User: The target is the copper chaperone CopZ from Eubacteriales: MVEAKNSVSMSTRVGGLSDEGGKKEIEHNLMQVDGVQDVQVSLDEKKVTVNFDQTVISNDYILRTLNSLGYSPYIEY

The starting nanobody is: QLQLVESGGGLVQAGGSMRLSCAASRNVDYDTLGWHRQAPGKQRELVAKIFGFVFVYADSVKGRFTISRDNTKNTVYLQMNSLKVEDTAVYYCAATLDSTDETYWGQGTQVTVSS

The two are predicted to dock like this:
């Protein structure tokens, strides 16, 4: 059993996500970040969910990474 | 400055539900609002936070707890469902100001989950 004392789940909707290519781009880039444990992307909901160790990486870094890839988490739905 | 006032804590049986409220003394629309908790003998830990359209939950509460906000009332809520004895703690409201990165804390409200 893994104790995930500092693991958190972040979810956000993103703009610019429209197809499987965008989903794969998000998954590949975020999974390479130290501290990221899992990435789930929903094309239907335009939503990205990331499980990560908050002692290693911040939610702000993850959000900035999404934005730099062109999938802005700052757009209201 | 900013004052935060929690309410809604108390005693509840395991499996039960409880809703915490935290009222801010001024507009917090652009700030990070959250809930932390501290059980006896443990360090304070993040439970949930919300900023803009982003939600963050501790793994231990995901699927059971829901954070929400009502900007017209400057209030953040924590809906706690399927409560467990290990959820027993003092729950603190927190606001981190976007403009200054300064964090303000409420005085805390006790939540006690009995088996």
């Amino acid at each position: 059993m893994v104790e995930a004392k500092n693991s958190v789940s972040m979810s956000t909707r993103v703009g610019g996500l429209s197809d499987e290519g965008g989903k794969k781009e998000i998954e590949h880039n975020l999974m390479q970040v130290d501290g990221v444990q899992d990435v789930q992307v929903s094309l239907d909901e335009k939503k990205v969910t990331v499980n990560f160790d908050q002692t290693v990486i911040s939610n702000d870094y993850i959000l900035r990474t999404l934005n730099s890839l062109g999938y802005s988490p700052y757009i209201e739905y | 400055q900013l004052q935060l006032v929690e309410s809604g804590g108390g005693l509840v049986q395991a499996g039960g539900s409880m809703r915490l409220s935290c009222a801010a003394s001024r507009n917090v629309d652009y700030d990070t609002l959250g809930w932390h908790r501290q059980a006896p003998g443990k360090q304070r830990e993040l439970v949930a936070k919300i900023f803009g359209f982003v939600f963050v939950y501790a793994d231990s509460v995901k699927g059971r707890f829901t954070i929400s906000r009502d900007n017209t009332k400057n209030t953040v809520y924590l809906q706690m469902n399927s409560l467990k004895v290990e959820d027993t703690a003092v729950y603190y409201c927190a606001a981190t100001l976007d403009s200054t990165d300064e964090t303000y804390w409420g005085q805390g409200t006790q939540v006690t989950v009995s088996s």

Where does it sit, numbering each chain sequentially?

Expert: Nanobody F55 and Y57 in CDR2 and framework D59 pair backbone to backbone with S11, S9 and S7 of a CopZ strand. Other CDR2 residues reach the target's helix at N59 and L63 and its loop at I75 and E76. All structures and outcomes here come from computation, not from an assay.

User: The first trial makes substitutions F55Y and A58V in the nanobody. F55 pairs with target S11, and A58 grazes target S7 and V8. Is this variant worth pursuing?

Expert: Not for binding, which is predicted to be about unchanged. Y55 keeps the backbone bond, and V58 only brushes target K5, S7 and V8. The start remains the template, the best design so far.

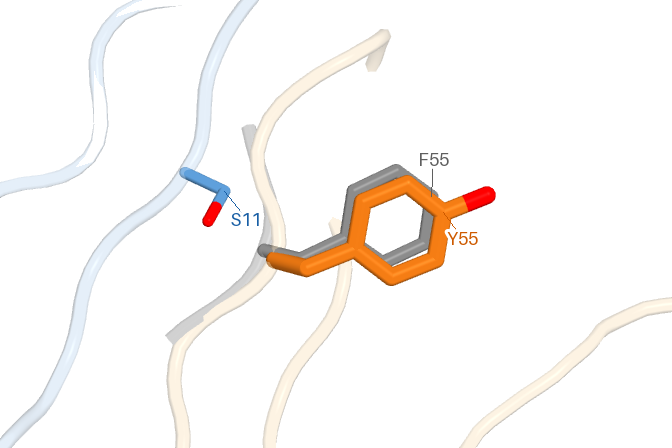
F55Y beside target S11, with the old side chain gray, the new one orange and target residues blue. Only one of the repeated predictions is pictured each time, with dashes for its possible hydrogen bonds; the discussion ignores those that don't recur across predictions.

User: Nanobody F53 rests against target I75 and E76. Would F53G compromise the hold?

Expert: Unlikely; the modelled hold tightens, and F53G enters the template. G53 lightly touches target S11, T12 and Y74 through E76. Shedding the ring may let CDR2 settle more comfortably.

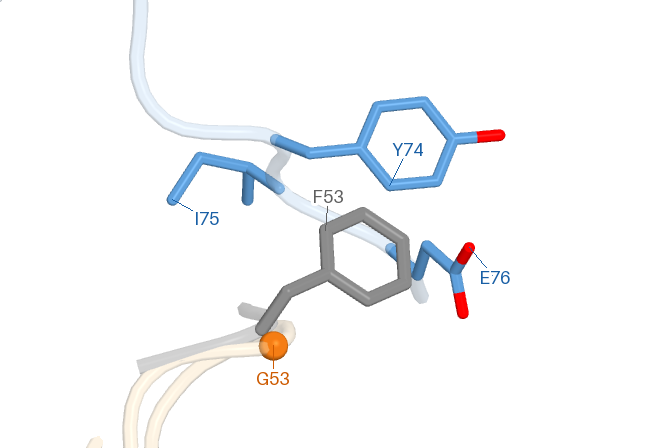
F53G beside target Y74, I75 and E76.

User: F55E, at the backbone bond to target S11: good idea or bad idea?

Expert: Neither, really. Predicted binding holds steady, and the template stays. The bond persists, presumably because it needs no ring, and nanobody K62 gains a hydrogen bond to target N51.

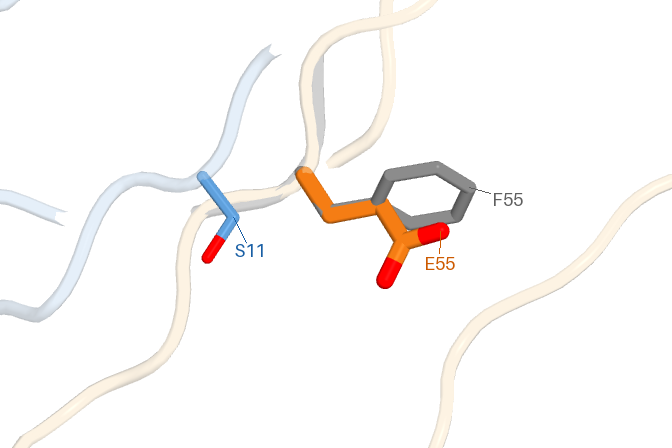
F55E beside target S11.

User: Nanobody Y30 packs against target Y77, while G52 skims target I75 and E76. Does Y30R with G52R retain, exceed or fall short of the template's binding?

Expert: It exceeds it in the prediction, and both carry forward. R30 has no stable contact and R52 only grazes target Y74, so the contacts don't explain the gain.

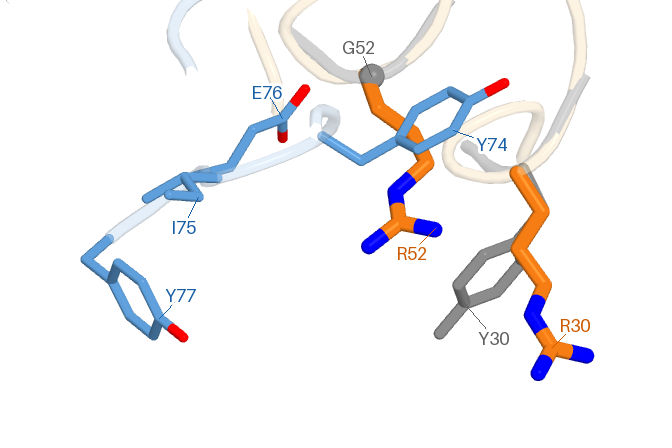
G52R and Y30R beside target Y74, I75, E76 and Y77.

User: How do G53I and F55E together affect recognition? G53 brushes target S11, T12, R13 and E76, and F55 pairs with that same S11.

Expert: Predicted recognition suffers greatly. I53 presses on target R13 and Y77, and E55 keeps its backbone bond. Nanobody D59 loses its contacts with target V8 and N51, the latter now bonding to nanobody K62. Since F55E alone is neutral on the earlier template, bulk at 53 is the likelier cause.

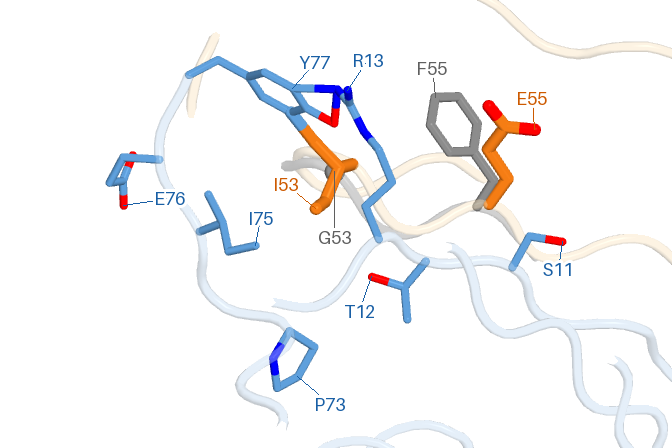
G53I and F55E amid target residues including S11, R13 and Y77.

User: Is G53S, at that same lightly touching glycine, worth pursuing?

Expert: Not for binding; the prediction is about level, so G53 stays. S53 skims target S11, T12, R13 and P73, suggesting room for a small side chain.

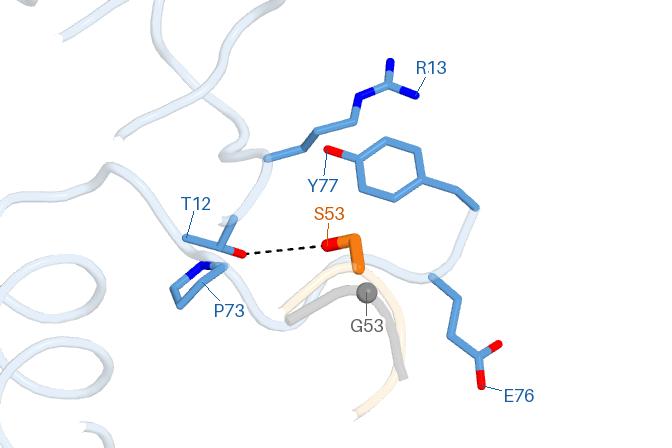
G53S beside target T12, R13, P73, E76 and Y77.

User: Nanobody R52 grazes target Y74, and V56 lies against target V8 and M10. Would R52F with V56H compromise the hold?

Expert: Yes, the predicted loss is large. No reliable pose emerges, so new contacts are unknown. Polar histidine may suit that hydrophobic patch poorly, though neither substitution is tried alone.

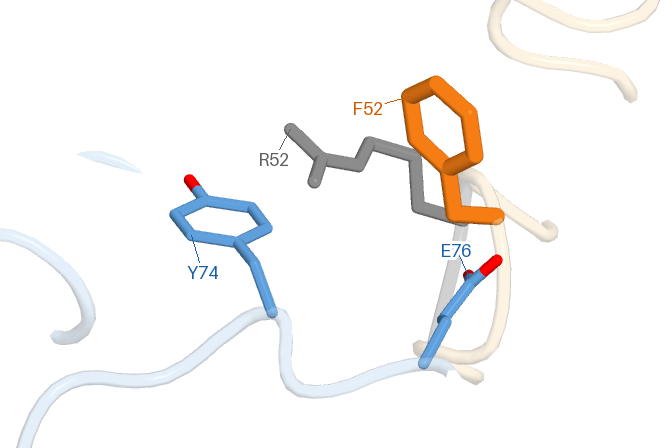
R52F, overlaid on the template's pose, beside target Y74 and E76.

User: Nanobody F51 now leans on target Y74, which R52 brushes. F51K with R52N: good idea or bad?

Expert: Bad idea; computed binding drops. Neither new residue keeps a steady contact, and losing the aromatic packing may be the cost.

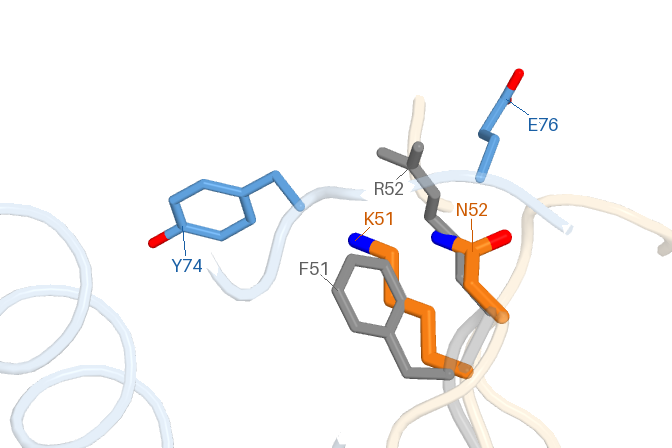
R52N and F51K beside target Y74 and E76.

User: Nanobody K49 hydrogen-bonds to target N59, and V54 nestles against target M10, T12 and L63. Does K49Y with V54I match the template?

Expert: It falls far short in predicted binding, with no trustworthy pose. The bulkier side chains may crowd the target's helix, but their effects can't be separated here.

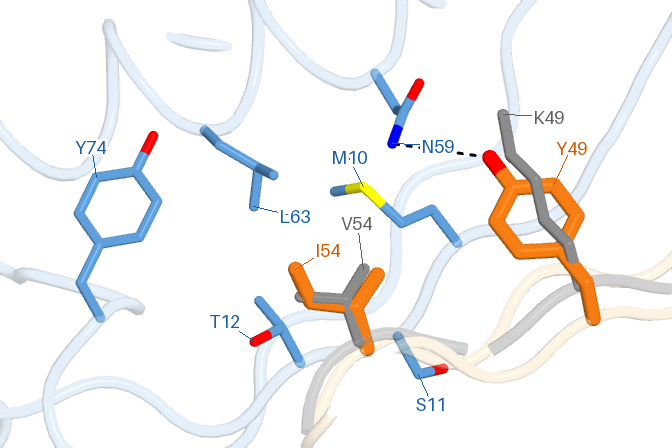
V54I and K49Y amid target residues including M10, T12, N59 and L63.

User: What do R52G and F55P do to recognition? R52 skims target Y74, and F55 pairs with target S11.

Expert: Modelled recognition suffers badly, and the nanobody can't be placed with confidence. Proline lacks an amide hydrogen and constrains the backbone, so it plausibly disrupts the strand pairing.

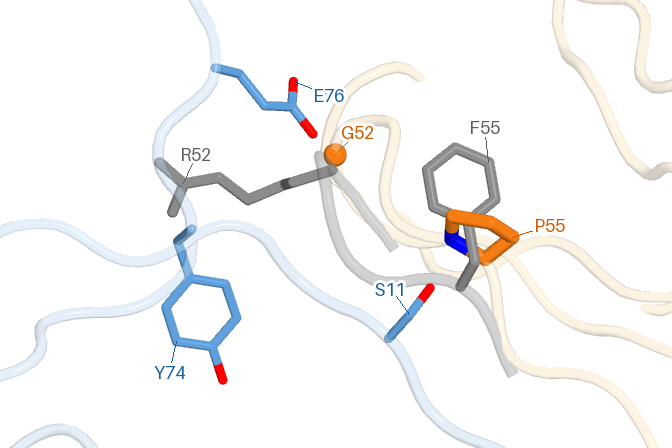
R52G and F55P, overlaid on the template's pose, beside target S11, Y74 and E76.

User: Nanobody F51 rests on target Y74, and Y57 pairs with target S9. Is F51L with Y57L worth pursuing?

Expert: No, it is expected to bind worse. L57 keeps the backbone bond, but L51 makes no lasting contact. Nanobody D59 comes off target V8, while K62 gains a bond to target N51. Either missing ring could matter.

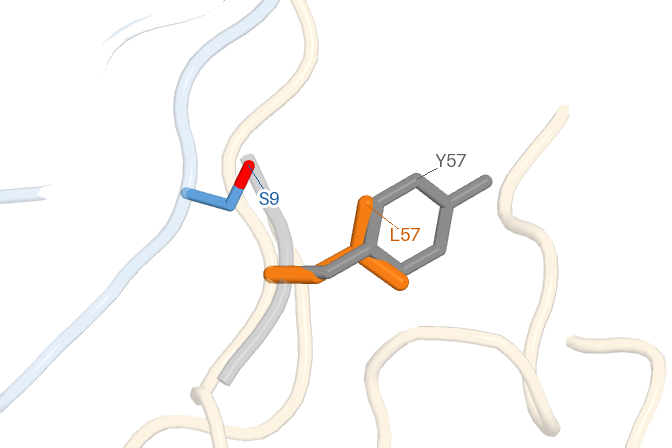
Y57L beside target S9.

User: Would Y57W, at that backbone bond to target S9, compromise the hold?

Expert: Unlikely; the hold is predicted to tighten, and W57 joins the template. It keeps the bond and spreads over target S9, M10, S11 and T49. The broad indole probably outweighs what is lost: nanobody D59's packing against target V8, and K62's contacts with target S9.

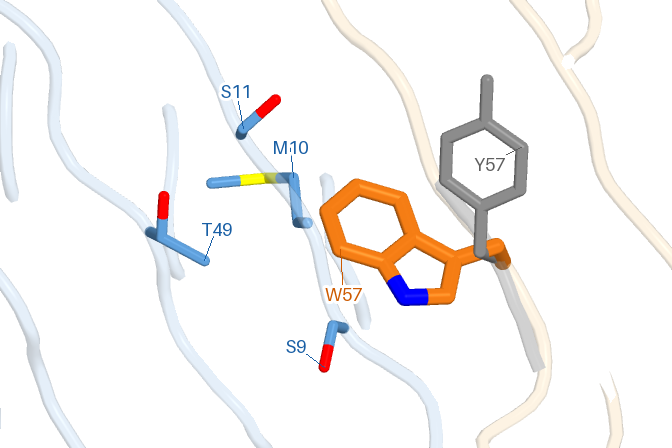
Y57W beside target S9, M10, S11 and T49.

User: F55Q with W57L changes the partner of target S11 and replaces that indole. Good idea or bad?

Expert: Bad idea; predicted affinity falls. Both backbone bonds survive, and nanobody K62 picks up target S9 and N51, but the indole's packing is gone. That is the likely cause, since position 55 tolerates tyrosine and glutamate.

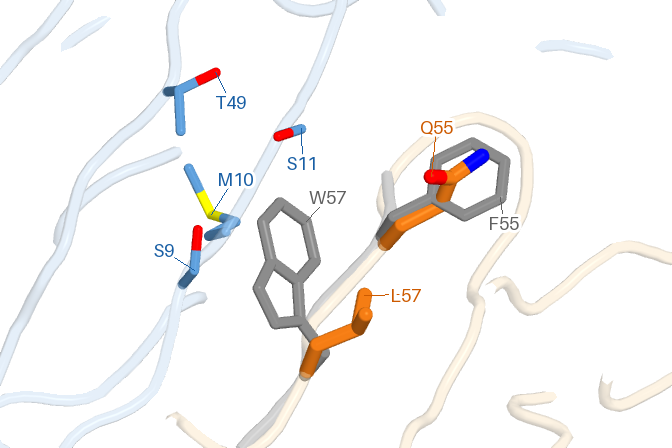
W57L and F55Q beside target S9, M10, S11 and T49.

User: Nanobody F51 lies on target Y74, and A58 grazes target S7 and V8. Does F51I with A58Y retain, exceed or fall short of the template's binding?

Expert: It falls far short in the model, without a dependable pose. Tyrosine may be too large at 58, where valine seems tolerated, and losing the ring at 51 may contribute.

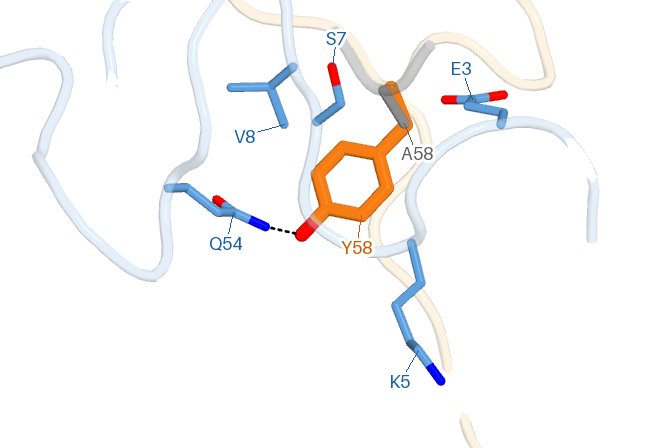
A58Y beside target E3, K5, S7, V8 and Q54.

User: How do D29M and K49Y affect recognition? D29 has no stable contact, and K49 bonds to target N59.

Expert: Computed recognition suffers sharply. M29 stays unengaged and Y49 still bonds to target N59, but nanobody V54 and V56 lose their packing against target M10 and N59, respectively. Both K49Y variants fare very poorly, which implicates the tyrosine without isolating it.

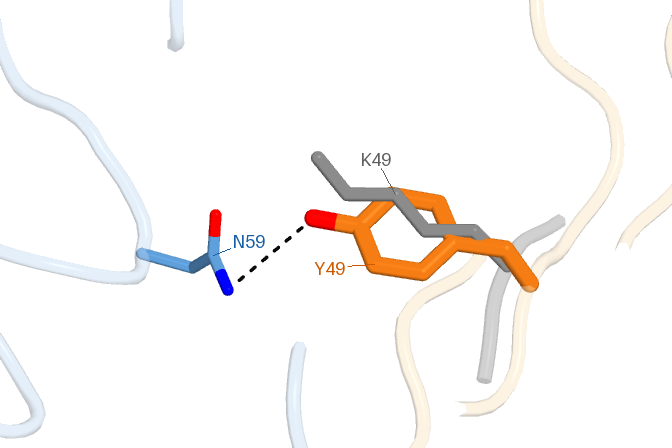
K49Y beside target N59.

User: In the current template, F51 packs against target Y74 and R52 against target Y77. Is F51H with R52G worth pursuing?

Expert: Yes, it is predicted to bind better and becomes the template. H51 hydrogen-bonds to target Y77, while G52 brushes target I75 and E76. Histidine offers a ring that can also make polar bonds, which may help, though the gain belongs to the pair.

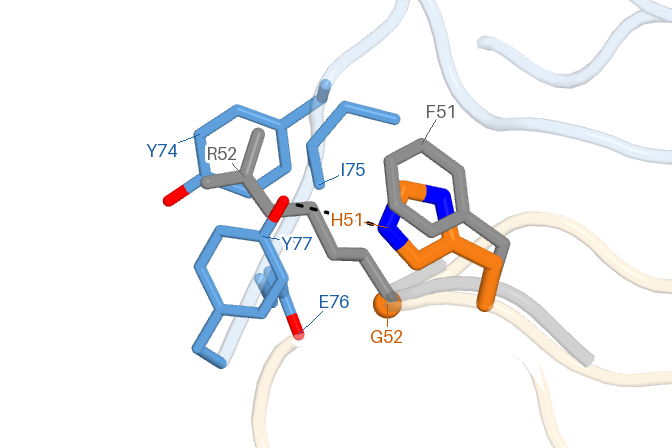
R52G and F51H beside target Y74, I75, E76 and Y77.

User: Which design is best overall?

Expert: That last variant: QLQLVESGGGLVQAGGSMRLSCAASRNVDRDTLGWHRQAPGKQRELVAKIHGGVFVWADSVKGRFTISRDNTKNTVYLQMNSLKVEDTAVYYCAATLDSTDETYWGQGTQVTVSS

It carries Y30R, F51H, F53G and Y57W, with position 52 back to glycine. Its predicted binding is far better than the start's, and its interface is modelled with confidence.

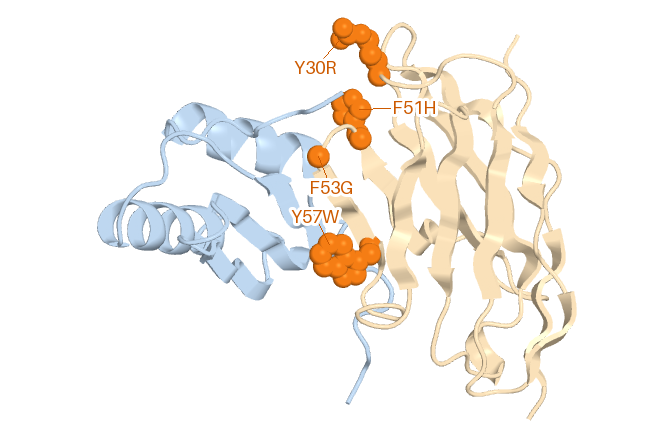
The final complex, with the target pale blue, the nanobody pale orange and side chains that differ from the start as orange spheres.

User: What does this target want from a binder?

Expert: The predictions favor backbone pairing from nanobody positions 55, 57 and 59 to target S11, S9 and S7. Position 55 accepts varied side chains, while 57 does best with tryptophan. Valines at 54 and 56 cover the target's hydrophobic V8, M10 and L63, and nanobody K49 and D59 hydrogen-bond to target N59 and N51. Near the target's loop, the predictions favor nanobody H51 and R30 against target Y77, with glycine or serine at 53.

They disfavor bulk at 53 and, judging only from paired substitutions, proline at 55, histidine at 56, tyrosine at 49 or 58, and ringless side chains at 51 or 57.